A minibinder against a DUF2059 domain-containing protein

The starting design is a 64-residue minibinder that lays two helices across a largely helical surface of its target, a DUF2059 domain-containing protein.

Target sequence: MNKEEAIKDLVNSFFIEFTKETIIKEVGKMPEQLEPKILKQIMLEHYEDIANAFHQSVYPQIAAINGIKTNDTTKEITPDMMKSVCMSETLFNTMVDTYRKNFIALLQGRMP

Starting design: DRYVRFAAFLEGLEELGEEHLARLEAAGDDSPRGRRRIATTRWNLRFLRKLKADVREEIARRAQ

Here is the predicted structure of the unmutated complex.
């Protein structure tokens, strides 16, 4: 395994660990009850919804900062605009919270 | 701190998206819906890669 592969494994483990901790907090299951491969399978099965939740997580705030009216379909949020989430702890926390809520809702729909 | 956490989050989304795209391509669904899912996933990956690069550039700039 080269350094780049090891770094990707570490980053991926970090992402999974972040999501797992959130799920334990909100769903009440211990990490050993949610095997990493099962969690990854759930995320892959809902990837398109998760990706959309990310793009929508701070859309009103980012649009407002960049002077984009919420009903203006001719303009879209770009990666440069989305980077501004890093510039504000409030925006970053909003994005994380919105992502967590949307992902937890997906899991609750799968698990009655 | 939040820049590093954001880059890690974006990396996770990118890696999942790459695996998702591979699964869609392997499924071979050439219907209009299947083609749209592949195109949307490819667009999302381009978005995430650019955003991750910009965040990592900002991390490097702030470390000066």
């Amino acid at each position: 395994m080269n350094k780049e592969e090891a770094i990707k494994d570490l980053v991926n483990s970090f992402f999974i660990e972040f999501t797992k901790e959130t799920i334990i907090k909100e769903v009440g299951k211990m990490p050993e009850q949610l095997e990493p491969k099962i969690l990854k399978q759930i995320m892959l099965e809902h990837y398109e919804d998760i990706a959309n939740a990310f793009h929508q997580s701070v859309y009103p705030q980012i649009a407002a900062i960049n002077g984009i009216k919420t009903n203006d379909t001719t303009k879209e949020i770009t990666p440069d605009m989305m980077k501004s989430v890093c510039m504000s702890e409030t925006l970053f926390n909003t994005m994380v919270d919105t992502y967590r809520k949307n992902f937890i809702a997906l899991l609750q729909g799968r698990m009655p | 701190d939040r820049y590093v956490r954001f880059a890690a989050f974006l990396e996770g989304l990118e890696e999942l998206g790459e695996e998702h795209l591979a699964r869609l391509e392997a499924a071979g669904d050439d219907s209009p819906r299947g083609r749209r899912r592949i195109a949307t996933t490819r667009w999302n990956l381009r978005f995430l890669r650019k955003l991750k690069a910009d965040v990592r550039e900002e991390i490097a700039r702030r470390a000066q």

Helix 1 sets F6, F9, L10, L13 and L16 against a surface rich in aromatics, including target F15, Y47, F54, F92 and Y99. Helix 2 adds F47, L48 and L51 around target F54, H55 and M82, while binder H20 and R37 converge on target E48. All structures and binding outcomes here are computed predictions, with no measurements behind them. Each mutant is built on, and compared with, the best binder so far, called the working design.

Mutant 1. E11P replaces a helix 1 glutamate that has no consistent contact with the target. Its predicted affinity is far lower than that of the working design, and no reliable binding mode emerges. Proline lacks the amide hydrogen needed within a helix, so the likely damage is to the binder's own backbone.

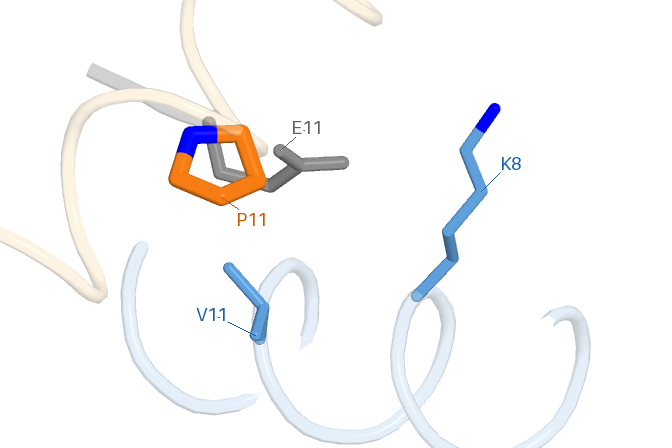
E11P overlaid on the working design's pose near target K8 and V11, with the old side chain gray, the new one orange and target residues blue. Dashes in these pictures mark polar contacts in a single prediction; a bond that most other predictions lack is treated as absent in the text.

Mutant 2. G17I adds a branched side chain where helix 1 only grazes target Y47. With this mutation, affinity is expected to fall sharply. The binder cannot be placed with confidence, perhaps because glycine allows a close approach that isoleucine obstructs.

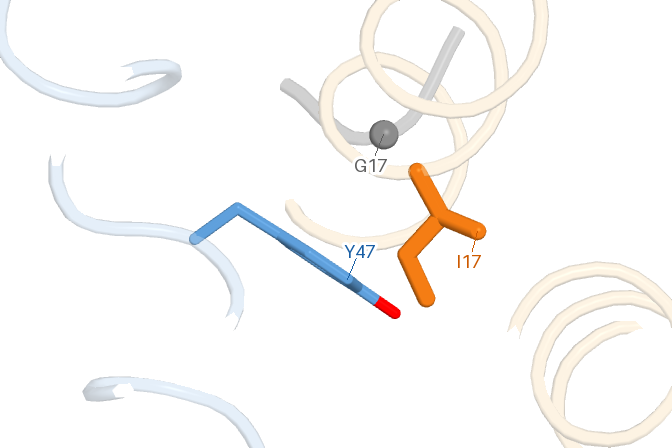
G17I beside target Y47.

Mutant 3. H20V changes the helix 1 histidine that rests against target Y47 and E48 and hydrogen-bonds to the latter. What follows is a large predicted impairment of binding, with no dependable pose. Valine cannot supply that hydrogen bond and is a modest helix former, and either could matter.

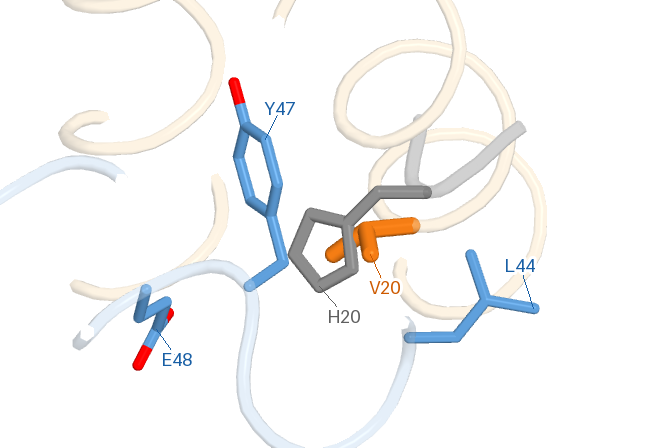
H20V with target L44, Y47 and E48.

Mutant 4. A8L+F9R+L24I alters helix 1, where F9 contacts target F15, F54 and Y99, while A8 and L24 just brush target F14 and E48, respectively. Carrying these mutations, the binder forms a much weaker modelled interaction, and its placement is uncertain. Arginine may be poorly accommodated among the aromatics, but its effect cannot be separated from the other two.

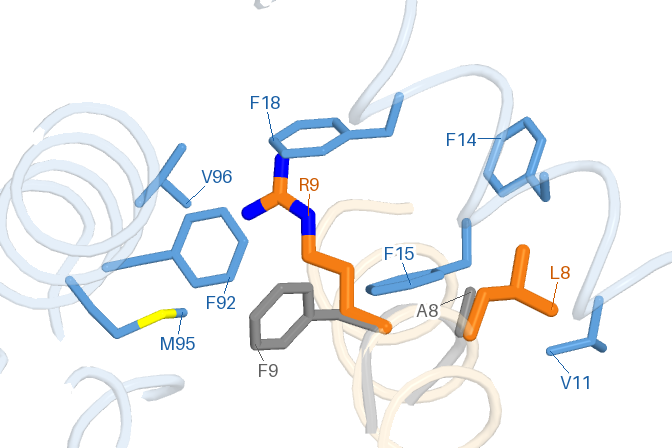
F9R and A8L overlaid on the working design's pose, near target F14, F15, F92 and M95.

Mutant 5. G17W puts the largest side chain at the glycine that skims target Y47. The change greatly decreases predicted affinity and leaves no convincing complex. Taken with isoleucine, this suggests that there is little room here for bulk of either shape.

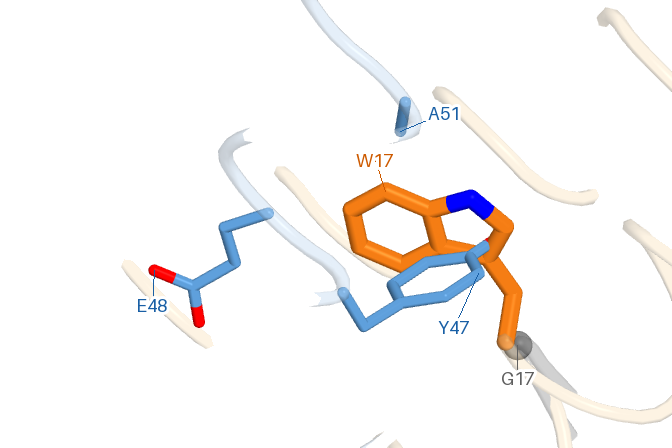
G17W overlaid on the working design's pose, with target Y47, E48 and A51.

Mutant 6. R23V+R37K+F47H involves both helices. Binder R23 lightly touches target L44, R37 forms a salt bridge with target E48, and F47 lies against target H55, T78, P79 and M82. Binding is expected to drop steeply relative to the working design, and no pose is well defined. A shorter cation at 37 and a more polar ring at 47 are both plausible causes.

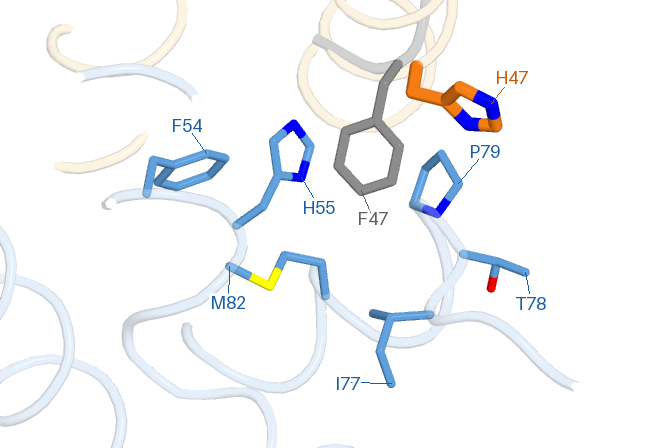
F47H overlaid on the working design's pose, among target F54, H55, P79 and M82.

Mutant 7. L16R replaces a helix 1 leucine nestled among target F15, K40, M43, L44 and Y47. This mutant's computed affinity is far lower, with no trustworthy docking arrangement. Arginine probably brings an uncompensated charge into a mostly nonpolar patch, next to a target lysine.

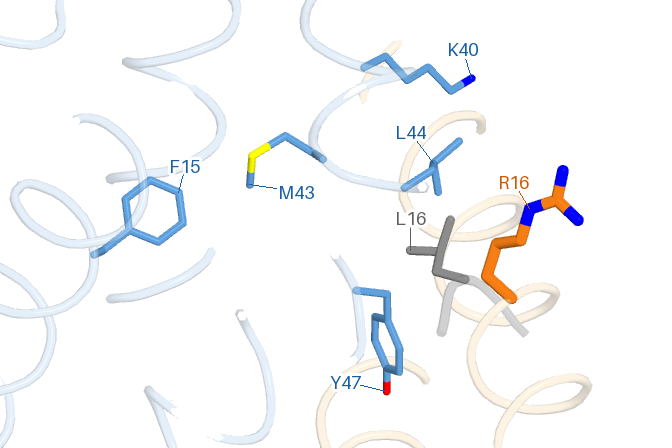
L16R among target F15, K40, M43, L44 and Y47.

Mutant 8. F9D exchanges the helix 1 ring that contacts target F15, F54 and Y99 for a small acid. With this mutation, affinity is predicted to increase greatly, and it becomes the working design. Binder D9 still touches target F15 and Y99 and gains a salt bridge to target R100. Nearby, binder R2 shifts from target E89 and F92 to N93 and D97, pairing with the latter. Position 9 looks like a hydrophobic site, but a target arginine is within reach, which plausibly favors an acid and would also fit the result for the F9R-containing mutant.

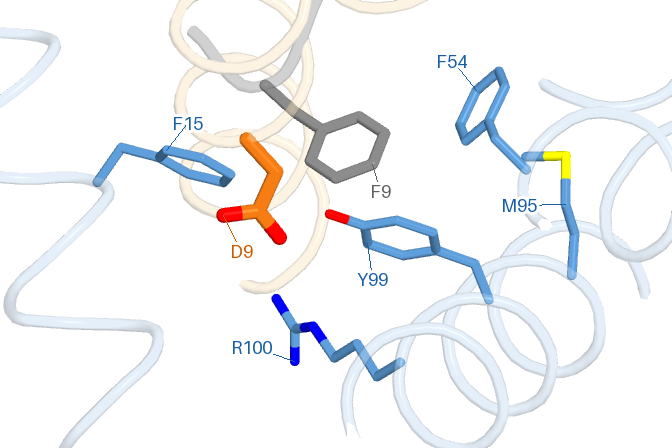
F9D with target F15, F54, Y99 and R100.

Mutant 9. L10Q changes a helix 1 leucine that leans on target F54. The predicted consequence is severely impaired binding, without a settled pose. The likely cost is burying a polar amide against the target's phenyl ring.

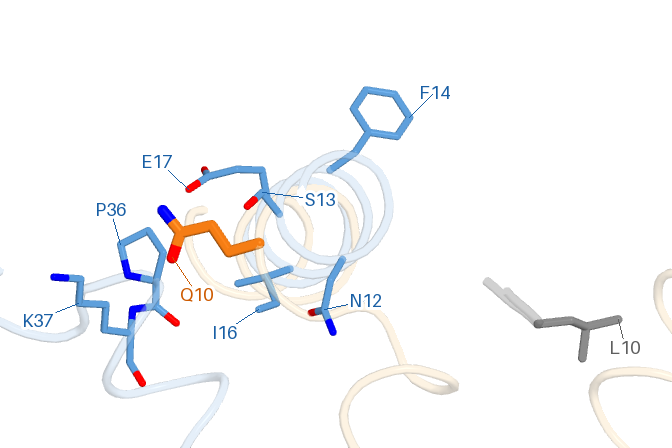
L10Q overlaid on the working design's pose, with target S13, F14, I16 and E17.

Mutant 10. R2P+Y3R+D54V alters the start of helix 1 and the later part of helix 2. Binder R2 contacts target N93 and pairs with D97; Y3 touches target E89 and F92 and hydrogen-bonds to the C86 backbone; D54 meets target M82 and K83. The modelled interaction roughly matches that of the working design, so the mutations are not kept. Binder R3 retains the backbone bond and adds a salt bridge to target E89, and V54 extends its packing to target P79 and C86, but P2 hardly reaches the target. Gains and losses may cancel.

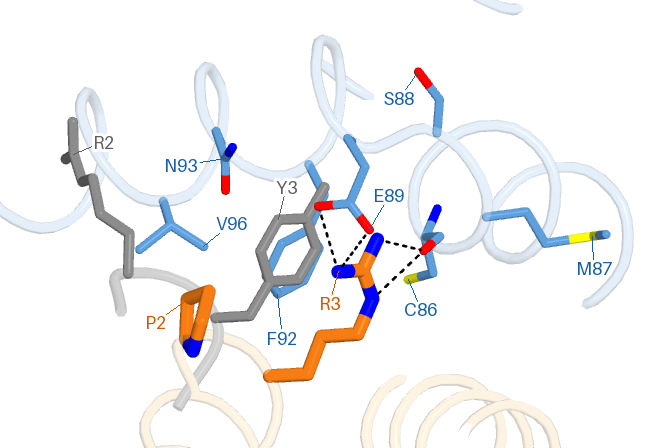
Y3R and R2P near target C86, E89, F92 and N93.

Mutant 11. L13Y enlarges a helix 1 residue that sits against target F15, F54 and Y99 and makes a backbone hydrogen bond with target Y47. The change strongly decreases predicted affinity. The tyrosine contacts target I50 and F54, and the other interactions are lost, suggesting that the longer, hydroxyl-tipped ring cannot settle where leucine does.

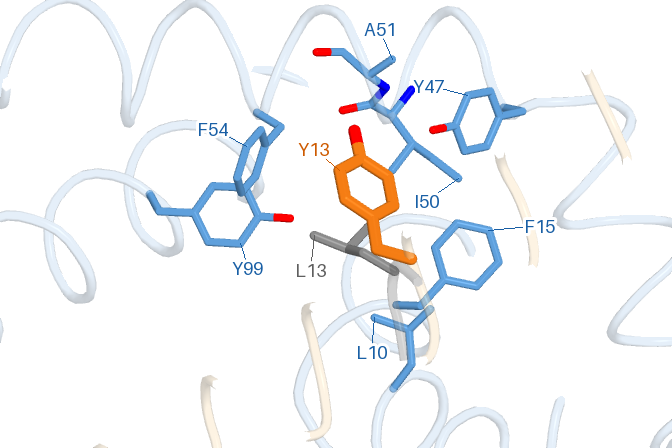
L13Y among target F15, Y47, I50, F54 and Y99.

Mutant 12. Y3N+E57G+E58V changes the tyrosine beside target C86, E89 and F92, plus two helix 2 glutamates: E57 pairs with target K83, and E58 touches target C86 and M87. Binding is expected to fall far below that of the working design. Binder N3 keeps only target F92, G57 has no stable partner, and V58 meets target C86 and F92. Binder R62 also loses its salt bridge to target E89. Lost polar contacts and a helix-loosening glycine could both contribute.

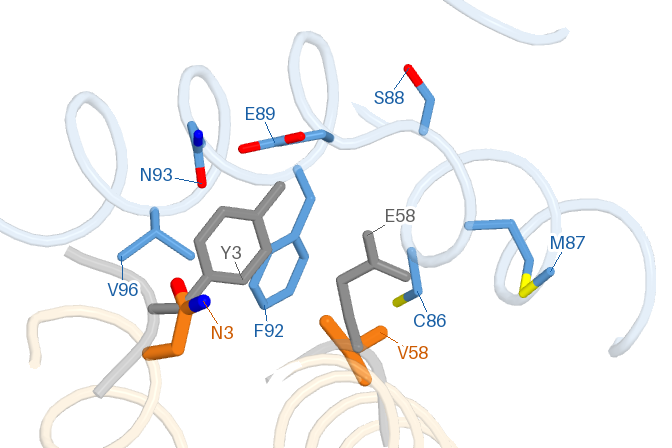
Y3N and E58V near target C86, M87, E89 and F92.

Mutant 13. E11W replaces the helix 1 glutamate, which in the working design touches target V11. Computed affinity is about the same, and the mutation is not retained. The tryptophan reaches target M1 and A6 without evident benefit. Tolerance of so different a side chain supports the idea that proline's problem here lies in the backbone.

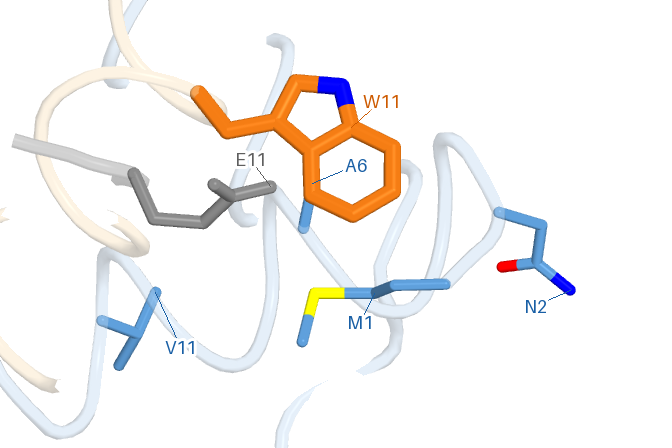
E11W near target M1, A6 and V11.

Mutant 14. Y3T+R37K+F47L alters three separate contacts: binder Y3 with target C86, E89 and F92, R37 with target E48, and F47 with target F54, H55, V58 and M82. With these mutations, predicted affinity drops sharply and no credible pose remains. As in mutant 6, R37K accompanies loss of the F47 phenyl ring, so neither can be blamed alone, and Y3T may add to the cost.

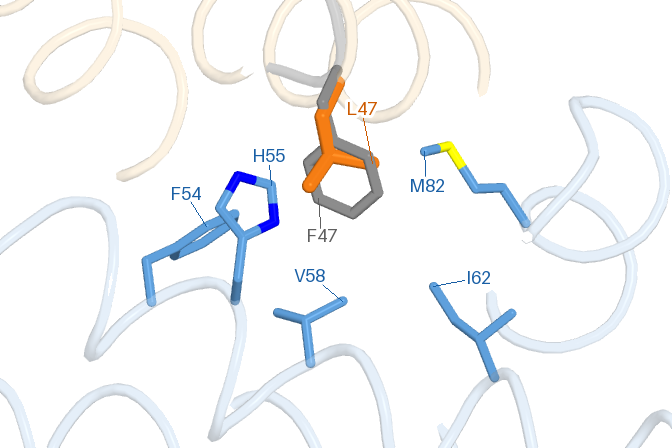
F47L overlaid on the working design's pose, among target F54, H55, V58 and M82.

Mutant 15. Y3R+K50M+D54V changes the same tyrosine and two helix 2 residues: K50, against target P79 and M82, and D54, against target M82 and K83. What follows is a predicted enhancement of binding, and all three join F9D in the working design. Binder R3 forms a salt bridge with target E89 while keeping the C86 and F92 contacts. Binder M50 covers target T78, P79 and M82, and V54 covers target P79, M82, K83 and C86. Nonpolar side chains seem to suit this patch. Relative to mutant 10, the advantage could come from keeping R2, adding M50, or both.

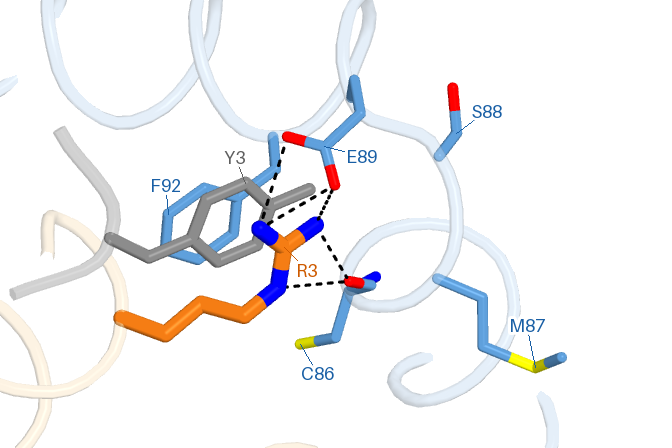
Y3R with target C86, E89 and F92.

Mutant 16. W43Y swaps the helix 2 aromatic that rests on target H55. Carrying it, the binder forms a modelled interaction about as strong as that of the working design, which stays unchanged. Tyrosine preserves the packing and adds a hydrogen bond to target H55. That bond may do little more than replace bonds to water.

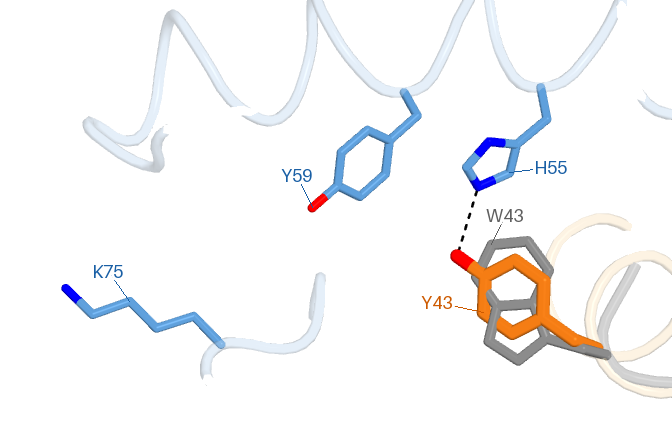
W43Y near target H55 and Y59.

Mutant 17. L13N replaces the leucine that now contacts target L10, F54 and F103. The change decreases predicted affinity. Asparagine hydrogen-bonds to target Y47 but gives up the nonpolar packing, and binder D9 no longer packs against target L10 and Y99. Together with L13Y, this suggests that the site prefers a medium-sized hydrophobe.

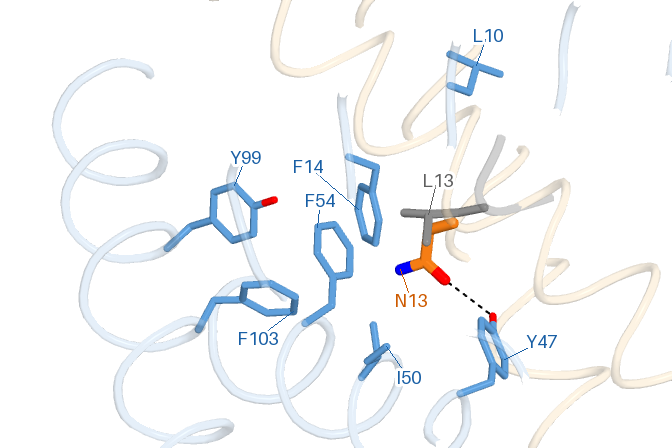
L13N among target L10, Y47, F54 and F103.

Mutant 18. R2P+R5Q+W43Y combines the aromatic swap at target H55 with changes to two helix 1 arginines. Binder R2 contacts target N93 and V96 and pairs with D97, while binder R5 touches target S13 and pairs with target D9. Binding is expected to decrease relative to the working design. Binder P2 contacts only target F92, Q5 scarcely meets target S13, and Y43 again hydrogen-bonds to target H55. The bridge from binder D9 to target R100 also disappears. Since W43Y alone is neutral, losing one or both arginines is the likelier cause.

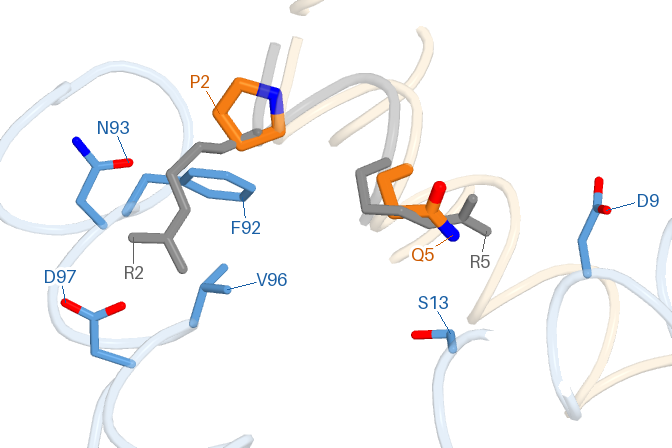
R2P and R5Q near target D9, S13, F92 and D97.

The best design overall is mutant 15, which carries Y3R+F9D+K50M+D54V relative to the start. It is predicted to bind far better than the starting design, with a confidently modelled interface.

Final design: DRRVRFAADLEGLEELGEEHLARLEAAGDDSPRGRRRIATTRWNLRFLRMLKAVVREEIARRAQ

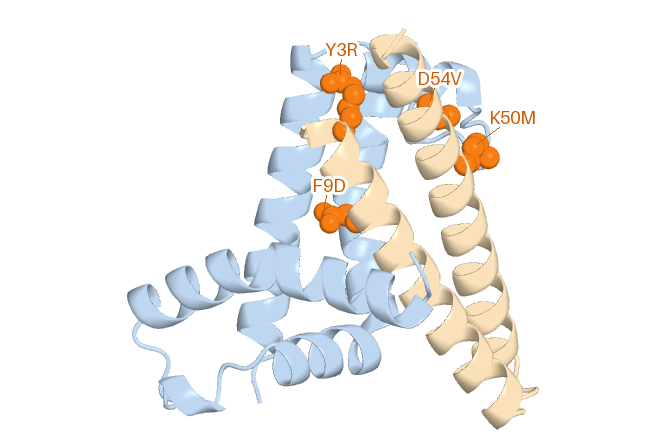
The final complex, with the target pale blue, the binder pale orange and the side chains that differ from the start as orange spheres.

The predictions favor a nonpolar center bordered by matched charges. Binder F6, L10, L13, F47, L48 and L51 gather around target F54, and L16 lies against target M43, L44 and Y47. Leucine is preferred over the alternatives tried at binder positions 10, 13 and 16. Binder M50 and V54 extend the nonpolar surface over target P79 and M82, although their benefit appears only in combination with R3.

At the border, the clearest preference is for aspartate at binder position 9, facing target R100. The favored design also presents R2, R3 and R5 to target D97, E89 and D9, respectively, and H20 and R37 to target E48; among these five, only H20 is tested alone. Binder position 11 tolerates tryptophan and position 43 tolerates tyrosine, neither with a gain. The predictions argue against proline in the middle of helix 1, bulk at G17, polar replacements for the central leucines, and changing R37 and F47 together.